# Building an Interface on an Exposed Strand: A Minibinder Case Study

## The target surface

The surface to be covered is a patch of a phosphoribosyltransferase domain protein from Pseudomonadota. Its centre is a strand running from Arg74 through Ile75, Trp76 and Leu77 to Glu78. Asp73, Phe84 and Gly85 lie in nearby loops, and helical residues including Asp79, Asn82, Glu86, Asn90, Ile93, Glu139 and Pro143 frame the strand. The patch is therefore mixed: greasy side chains in the middle, with several acidic ones around them.

Target sequence: MFRHRLEAAESLARRLSHLKGQNPLILAIPRGGVPMGRRIADILEGELDVVLVRKLGAPGNPEFAIGAVGEGDRIWLEDTANRFGEAAINREIERQQALIAERRQRYTPVRAPIDPAERIVVVVDDGSATGATMTTALESLRPRGPARLIAALGVAPPETLARLERLADEVICPEAPAHFRAVGQFYADFEPVDDDEVIRLLGSQPG

The binder is a 78-residue minibinder built largely of strands.

Starting binder sequence: MKFSAKVRDGILYVRVGDVEYKINLKSLKFDFPRRLFPRARYYRDKNIVQIELLARDGKTYTFTVDRKTGKAISIKVE

Backbone model:
């Protein structure tokens, strides 16, 4: 479908053209979302940052979600967490918080994270089979008080998009194939994005 | 970390680990439903706690509480 991530980003930006000049905050899901987020932010005259969240899995069953963590001591817990030992839950929280802090320090060591409160927020990913990471990001951002919360993906299956529509104010996705095996099958050029590229793209404007 | 929520004498008690928050429901303008299904989700940062409760009427009630004072800042109903 797309030649590369930048073509997908330009397609998303065209669908979001009503945001141009309103200083939207583009929050890219690392790593693949960051090149797209950079391009979208440039086109829409907005700002770029990353959204850093990690799911909390149940002890012994990582597929069973008990919550999530975000930056700045932000913790979400579902009541299902009450079923498990408190010490094990705390160790998982601390482990995931440390991973987030390390990643933020690596990505923007000089600039502070941009606050989504009262912003028009566009969360960007190159695609998703299940929407799991996008779901976590959207759920983590809602209590931080954005004025509007938009999900933007290059490609996702229709059932995934339907679930995301219940979480975001708007979902934009140019390609919604019924038969979906991997994100990369929809991009002719899908080179891995590494941390150095993320750092470069996040630092391409004054901090 | 464990959490629970209960209502007694017009006060919502939310326990999160070792900390308990008390929200005076009488000071709020809503006719708050008596029977909450505490299918609950808790959010915290350095300044606030948010407690999200799914009520029996199918609505979600979100309380934002100042962590320092324990007083409700806002309520949102969805």
């Amino acid at each position: 479908m797309f030649r590369h991530r930048l073509e997908a980003a330009e397609s998303l930006a065209r669908r979001l053209s009503h945001l141009k000049g309103q200083n939207p905050l583009i929050l890219a899901i690392p790593r693949g979302g960051v090149p797209m987020g950079r391009r979208i932010a440039d086109i829409l005259e907005g700002e770029l940052d990353v959204v850093l969240v990690r799911k909390l899995g149940a002890p012994g069953n990582p597929e069973f979600a008990i919550g999530a963590v975000g930056e700045g001591d932000r913790i979400w817990l579902e009541d299902t967490a009450n079923r498990f030992g408190e010490a094990a839950i705390n160790r998982e929280i601390e482990r995931q918080q440390a991973l987030i802090a390390e990643r933020r320090q690596r990505y923007t060591p000089v600039r502070a994270p941009i606050d989504p409160a009262e912003r028009i927020v566009v969360v960007v990913d190159d695609g998703s089979a299940t929407g799991a990471t996008m779901t976590t990001a959207l759920e983590s951002l809602r209590p931080r008080g954005p004025a509007r919360l938009i999900a933007a993906l290059g490609v996702a299956p229709p059932e995934t998009l339907a679930r995301l529509e219940r979480l975001a104010d708007e979902v934009i996705c140019p390609e919604a194939p019924a038969h979906f095996r991997a994100v990369g099958q929809f991009y002719a050029d899908f080179e891995p994005v590494d941390d150095d590229e993320v750092i470069r793209l996040l630092g391409s404007q004054p901090g | 970390m464990k959490f629970s929520a209960k209502v007694r004498d017009g006060i919502l008690y939310v326990r999160v680990g070792d900390v308990e928050y008390k929200i005076n429901l009488k000071s709020l303008k809503f006719d708050f439903p008596r029977r909450l299904f505490p299918r609950a989700r808790y959010y915290r940062d350095k300044n606030i706690v948010q407690i999200e409760l799914l009520a029996r009427d199918g609505k979600t009630y979100t309380f934002t509480v100042d962590r320092k004072t324990g007083k409700a800042i806002s309520i949102k109903v969805e």

Every structure and every outcome described here was computed, and none was measured in a laboratory. The starting binder could not be placed on the target with confidence, so it offers no contacts to read. It served as the first baseline.

## Strand 5 and the binder's outer positions

Step 1 introduced K2I/Y43L, and the pair underperformed the baseline in silico. Lys2 sits in a loop near the start of the chain, and Tyr43 sits in strand 5. Neither version had a dependable pose, so no contact can be blamed. The chemical change is clear, though: position 2 lost a positive charge, while position 43 lost an aromatic ring and its hydroxyl. The baseline was unchanged.

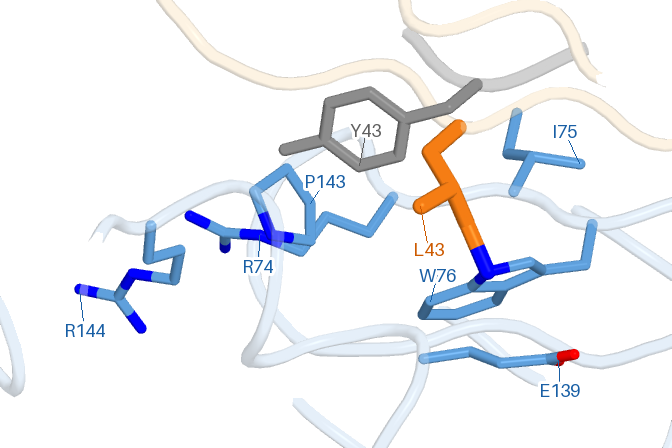
Close-up of Y43L, with the old side chain in gray, the new one in orange and nearby target residues, including Arg74, Trp76 and Pro143, in blue. Only one of the repeated predictions is pictured each time, with dashes for its possible hydrogen bonds; a bond that most other predictions lack is treated as absent in the text.

Step 2 combined F3I in strand 1 with Y43R in strand 5. This double mutant also ranked below the baseline in the predictions. Phe3 became a smaller, non-aromatic side chain, and Tyr43 became a charged one. A positive charge at position 43 may be unwelcome near the target's own Arg74, but without a confident pose that remains a guess. Both mutations were dropped.

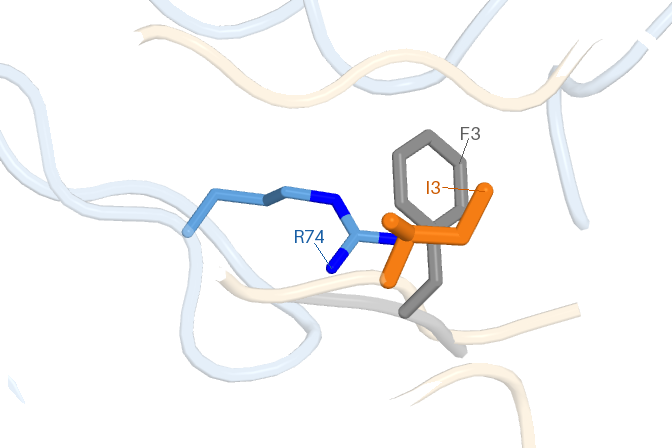
Close-up of F3I, with the target's Arg74 drawn.

Step 3 paired G10D, in a loop, with S74E, in strand 8. The pair outperformed the baseline in silico and became the new baseline. The binder could now be placed with confidence, yet neither Asp10 nor Glu74 made a lasting contact with the target. The contacts therefore do not explain the gain. Both mutations added negative charge, and any benefit may have come through the binder itself.

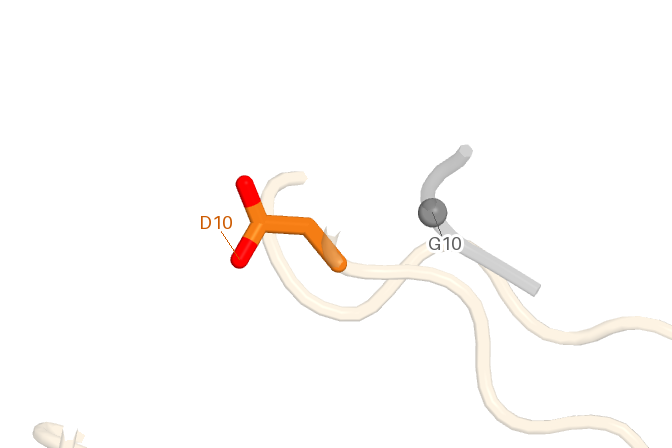
Close-up of G10D, with no target residue close enough to be drawn.

## The acidic residues Glu78 and Glu139

Step 4 tested Y13K/R39K, which fell far below the baseline in silico. Tyr13, in strand 2, had no steady contact to lose. Arg39, in strand 5, had formed salt bridges with the target's Glu78 and Glu139. Lysine keeps the positive charge, but the confident pose disappeared. One possible reason is that lysine lacks arginine's broad charged group, although Y13K changed at the same time. The baseline stood.

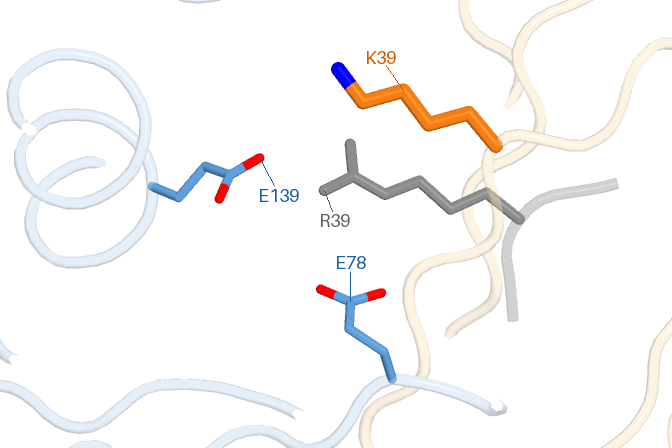
Close-up of R39K, with the target's Glu78 and Glu139 drawn.

## The strand pairing at Leu77 and Ile75

Step 5 made a single mutation, Y42I, and the result was much worse than the baseline in the predictions. Tyr42, in strand 5, had paired backbone to backbone with the target's Leu77 while its side chain rested against the same residue. With isoleucine there, the pose was no longer dependable. The lost aromatic ring may have mattered in this setting, where Arg44 was still present. The mutation was not kept.

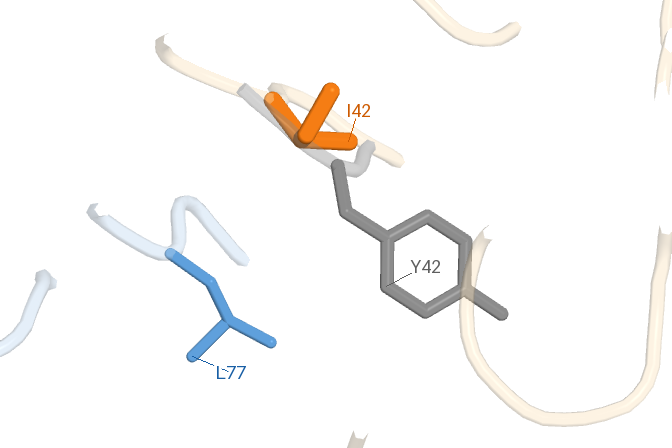
Close-up of Y42I, with the target's Leu77 drawn.

Step 6 tried Y42I again, this time together with R44L. The combination outperformed the baseline in silico by a wide margin, and both mutations were carried forward. Ile42 kept the backbone pairing and the side-chain contact with Leu77. Before the change, Arg44 had paired with Ile75 through its backbone, touched Ile75 and Ile93, and hydrogen-bonded to Asn90. Leu44 kept only the pairing and contact with Ile75.

The binder also shifted. Met1 now lay against Leu77 and formed a backbone hydrogen bond to Asn90, Lys2 rested on Glu86, and Arg41 left Trp76. Leucine may simply suit greasy Ile75 better than a charged arginine does. Since Y42I alone had failed, the result depended on having R44L beside it, but R44L was never tested alone.

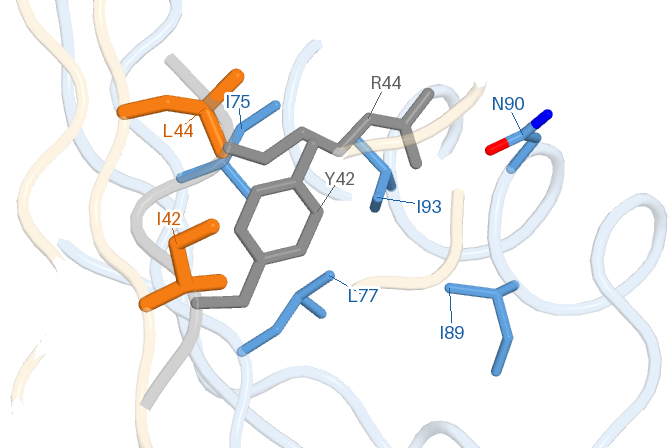
Close-up of Y42I/R44L, with target residues including Ile75, Leu77, Ile93 and Asn90 drawn.

## Tyr43 and Leu44 beside Arg74 and Trp76

Step 7 placed two phenylalanines side by side, Y43F/L44F, and underperformed the baseline heavily in silico. In the baseline, Tyr43 hydrogen-bonded to the target's Arg74 and lay against Arg74, Trp76 and Pro143. Phe43 kept all three packing contacts but lost the hydrogen bond. Phe44 preserved both the pairing and the packing at Ile75, and Met1 lost a backbone hydrogen bond to Glu86. The missing tyrosine hydroxyl is a plausible cause, though the bulkier side chain at position 44 cannot be ruled out. The baseline remained in place.

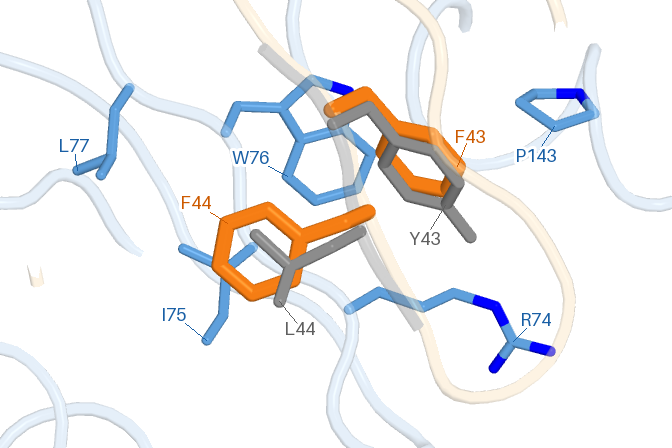
Close-up of Y43F/L44F, with target residues including Arg74, Ile75, Trp76 and Pro143 drawn.

## Phe3 across Leu77, Glu78 and Asp79

Step 8 was the single mutation F3Y, which scored far worse than the baseline in the predictions. Phe3 had packed against the target's Leu77, Glu78 and Asp79, with its backbone hydrogen-bonded to Asn82. Tyr3 kept that backbone bond, and its side chain gained hydrogen bonds to the backbone of Leu77, Glu78 and Asp79. It packed on Asn82 instead of Asp79, while Ala40 lost a backbone hydrogen bond to Asp79.

On paper, this looks like a richer set of contacts, so the list does not account for the size of the drop. The lesson is that adding hydrogen bonds does not guarantee a better prediction. Phe3 stayed.

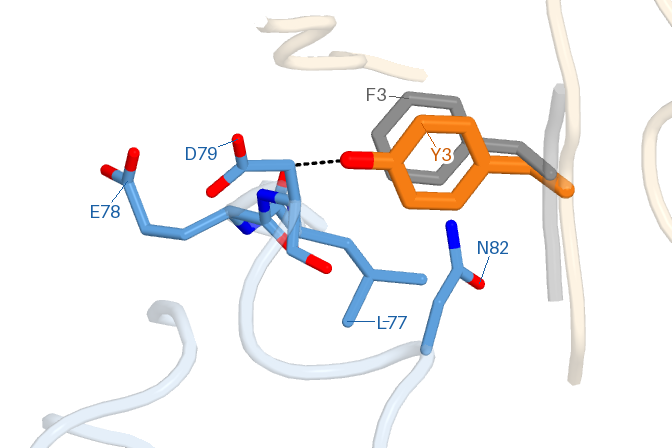
Close-up of F3Y, with the target's Leu77, Glu78, Asp79 and Asn82 drawn.

Step 9 brought in F3L/I42V, and this pair, too, trailed the baseline by a wide margin in silico. Leu3 still touched Leu77 and Glu78 and kept its backbone bond to Asn82, but it lost Asp79. Val42 still paired with Leu77 through the backbone, yet its side chain no longer packed there. Both replacements are smaller than the originals, so less filling of the interface is a reasonable inference. The two effects cannot be separated, and neither mutation was kept.

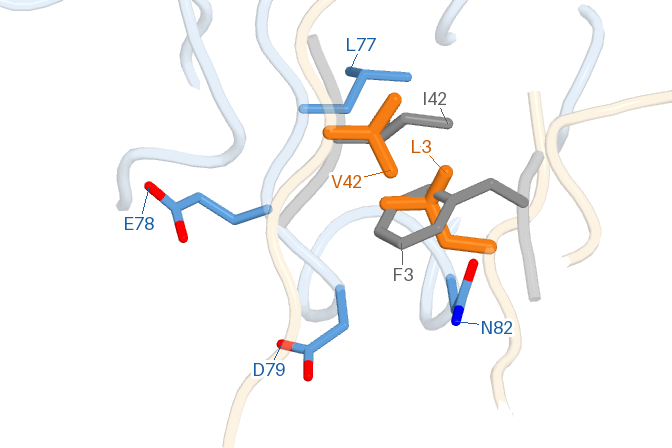
Close-up of F3L/I42V, with the target's Leu77, Glu78, Asp79 and Asn82 drawn.

## Tyr43 at the Arg74 end

Step 10 changed only Tyr43, as Y43V. Its predicted performance was far below the baseline's. Valine held on to Trp76 but gave up the hydrogen bond to Arg74 and the packing against Arg74 and Pro143; Met1 again lost a backbone bond to Glu86. Because nothing else was mutated, the decline can be assigned to this position. Valine is probably too small, and has no polar group, to do tyrosine's work. The baseline kept Tyr43.

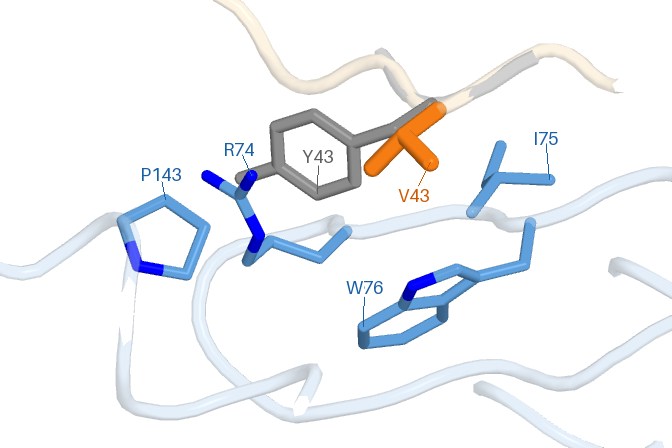
Close-up of Y43V, with the target's Arg74, Ile75, Trp76 and Pro143 drawn.

## Phe3, Met1 and the Ala40–Arg41 stretch

Step 11 joined F3L to R41K, and the double mutant performed much worse than the baseline in silico. Arg41, in strand 5, had packed on the target's Glu78 and formed salt bridges with Glu78 and Glu139. Lysine preserved the charge, but the model lost its confident placement. Phe3 was shortened at the same time, so the loss belongs to the pair. Less bulk at position 3 may have contributed. Both mutations were discarded.

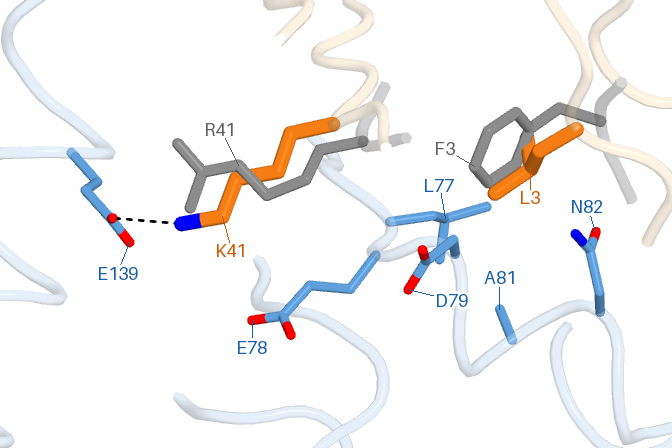
Close-up of F3L/R41K, with target residues including Leu77, Glu78, Asp79 and Glu139 drawn.

Step 12 introduced M1N/F3K, which underperformed by a large margin in the predictions. Met1 had packed on Leu77 and used its backbone to bond with Glu86 and Asn90. Phe3 had covered Leu77, Glu78 and Asp79. Two greasy side chains were thus replaced by polar ones, and no dependable pose survived. Poor shielding of Leu77 is a likely reason, shared between the two positions. The baseline did not change.

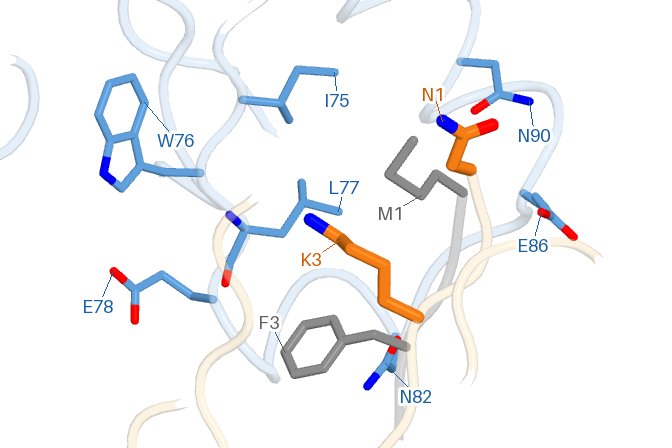
Close-up of M1N/F3K, with target residues including Leu77, Glu78, Asn82, Glu86 and Asn90 drawn.

Step 13 mutated neighbours in strand 5, A40S/R41N, and again the outcome was far worse than the baseline in silico. Ala40 had paired with the target's Asp79 through its backbone, and Arg41 had bridged Glu78 and Glu139. Asparagine carries no charge, so it could not replace those salt bridges, which may be why the confident pose vanished. The part played by A40S is unknown. Neither mutation was retained.

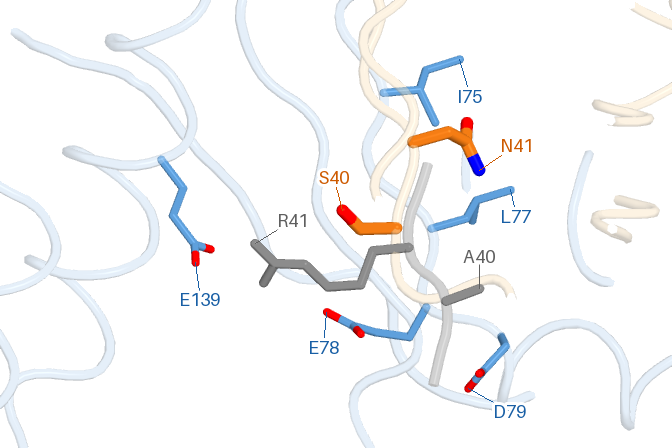
Close-up of A40S/R41N, with target residues including Leu77, Glu78, Asp79 and Glu139 drawn.

## Strands 3 and 4 near Leu77 and Asn82

Step 14 was a single mutation in strand 3, I23F. It outperformed the baseline in silico and became the new baseline. Ile23 had made no steady contact, and Phe23 only grazed Leu77. The larger change was a shift of the whole binder: Ser27 came to rest on Glu86, Leu28 on Leu77, and the Lys29 side chain hydrogen-bonded to the backbone of Asn82. In exchange, Met1 lost its contacts with Leu77, Glu86 and Asn90. The bulkier aromatic ring may have favored this new placement, since its own contact was so slight.

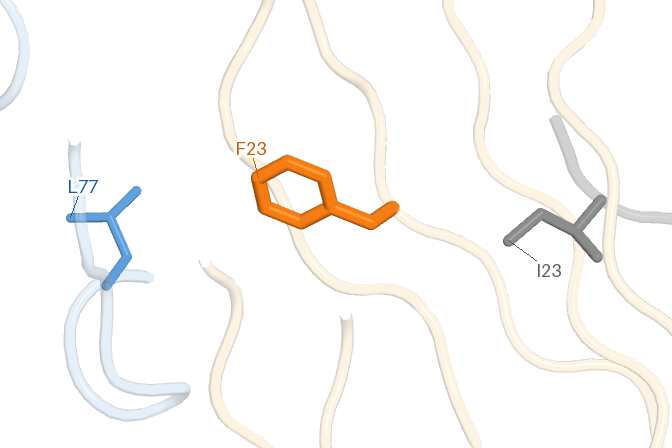
Close-up of I23F, with the target's Leu77 drawn.

Step 15 combined K29I, in strand 4, with V49I, in strand 6, and fell far short of the baseline in the predictions. Lys29 had hydrogen-bonded through its side chain to the backbone of Asn82 and Phe84; Ile29 made no steady contact. Position 49 touched nothing before or after. The binder shifted again, with Met1 and Lys2 regaining contacts while Ser27, Leu28 and Phe30 lost theirs. Loss of lysine's polar, charged end is the likeliest explanation, though V49I was not tested separately. Both mutations were rejected.

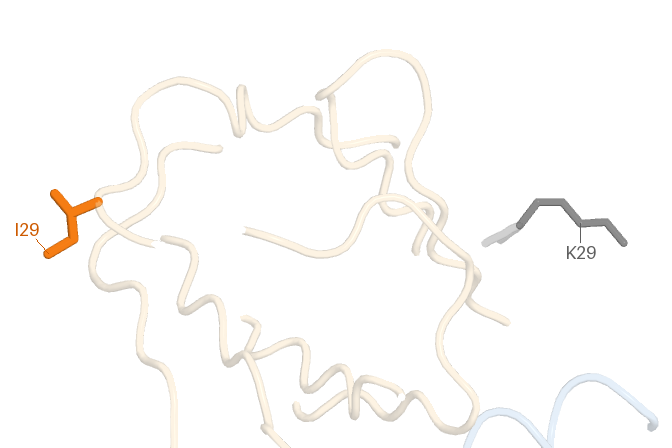
Close-up of K29I, with no target residue close enough to be drawn.

## The complete interface

The best design overall was the baseline from step 14, carrying G10D, S74E, Y42I, R44L and I23F. It outperformed the starting binder in silico by a wide margin, and its predicted pose is confident.

Final binder sequence: MKFSAKVRDDILYVRVGDVEYKFNLKSLKFDFPRRLFPRARIYLDKNIVQIELLARDGKTYTFTVDRKTGKAIEIKVE

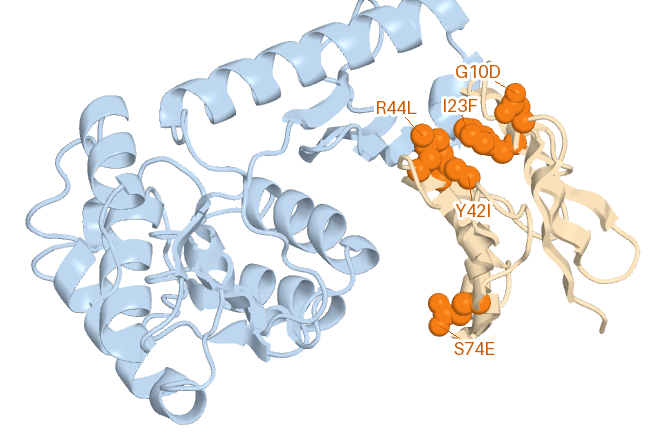
The whole final complex, with the target in pale blue, the binder in pale orange and the side chains that differ from the start shown as orange spheres.

## What this target wants from a binder

The predictions favor a binder strand that pairs with the target's Ile75–Asp79 stretch. In the final model, Ala40, Ile42 and Leu44 pair through their backbones with Asp79, Leu77 and Ile75. At positions 42 and 44, the favored combination is isoleucine with leucine. Isoleucine beside Arg44 did poorly, so these two positions are best considered together.

Position 43 calls for tyrosine, which packs on Arg74, Trp76 and Pro143 and hydrogen-bonds to Arg74. Leucine, arginine, phenylalanine and valine all did worse there, although only valine was tested alone. Position 41 appears to favor arginine, facing Glu78 and Glu139; lysine and asparagine failed there, each alongside another mutation.

Strand 4 completes the final interface. Lys29 reaches the backbone of Asn82 and Phe84, Leu28 covers Leu77, and Phe30 spans Leu77 to Asp79 and Asn82. A greasy residue at position 29 is best avoided, with the caution that it was tested only alongside V49I. Phe3 resisted every replacement, but those tests preceded the final shift, and it is not among the final contacts.

More broadly, the predictions favor greasy side chains over Ile75 and Leu77, positive charge near the acidic residues, and caution about trimming bulk or adding polar groups where the fit is already close.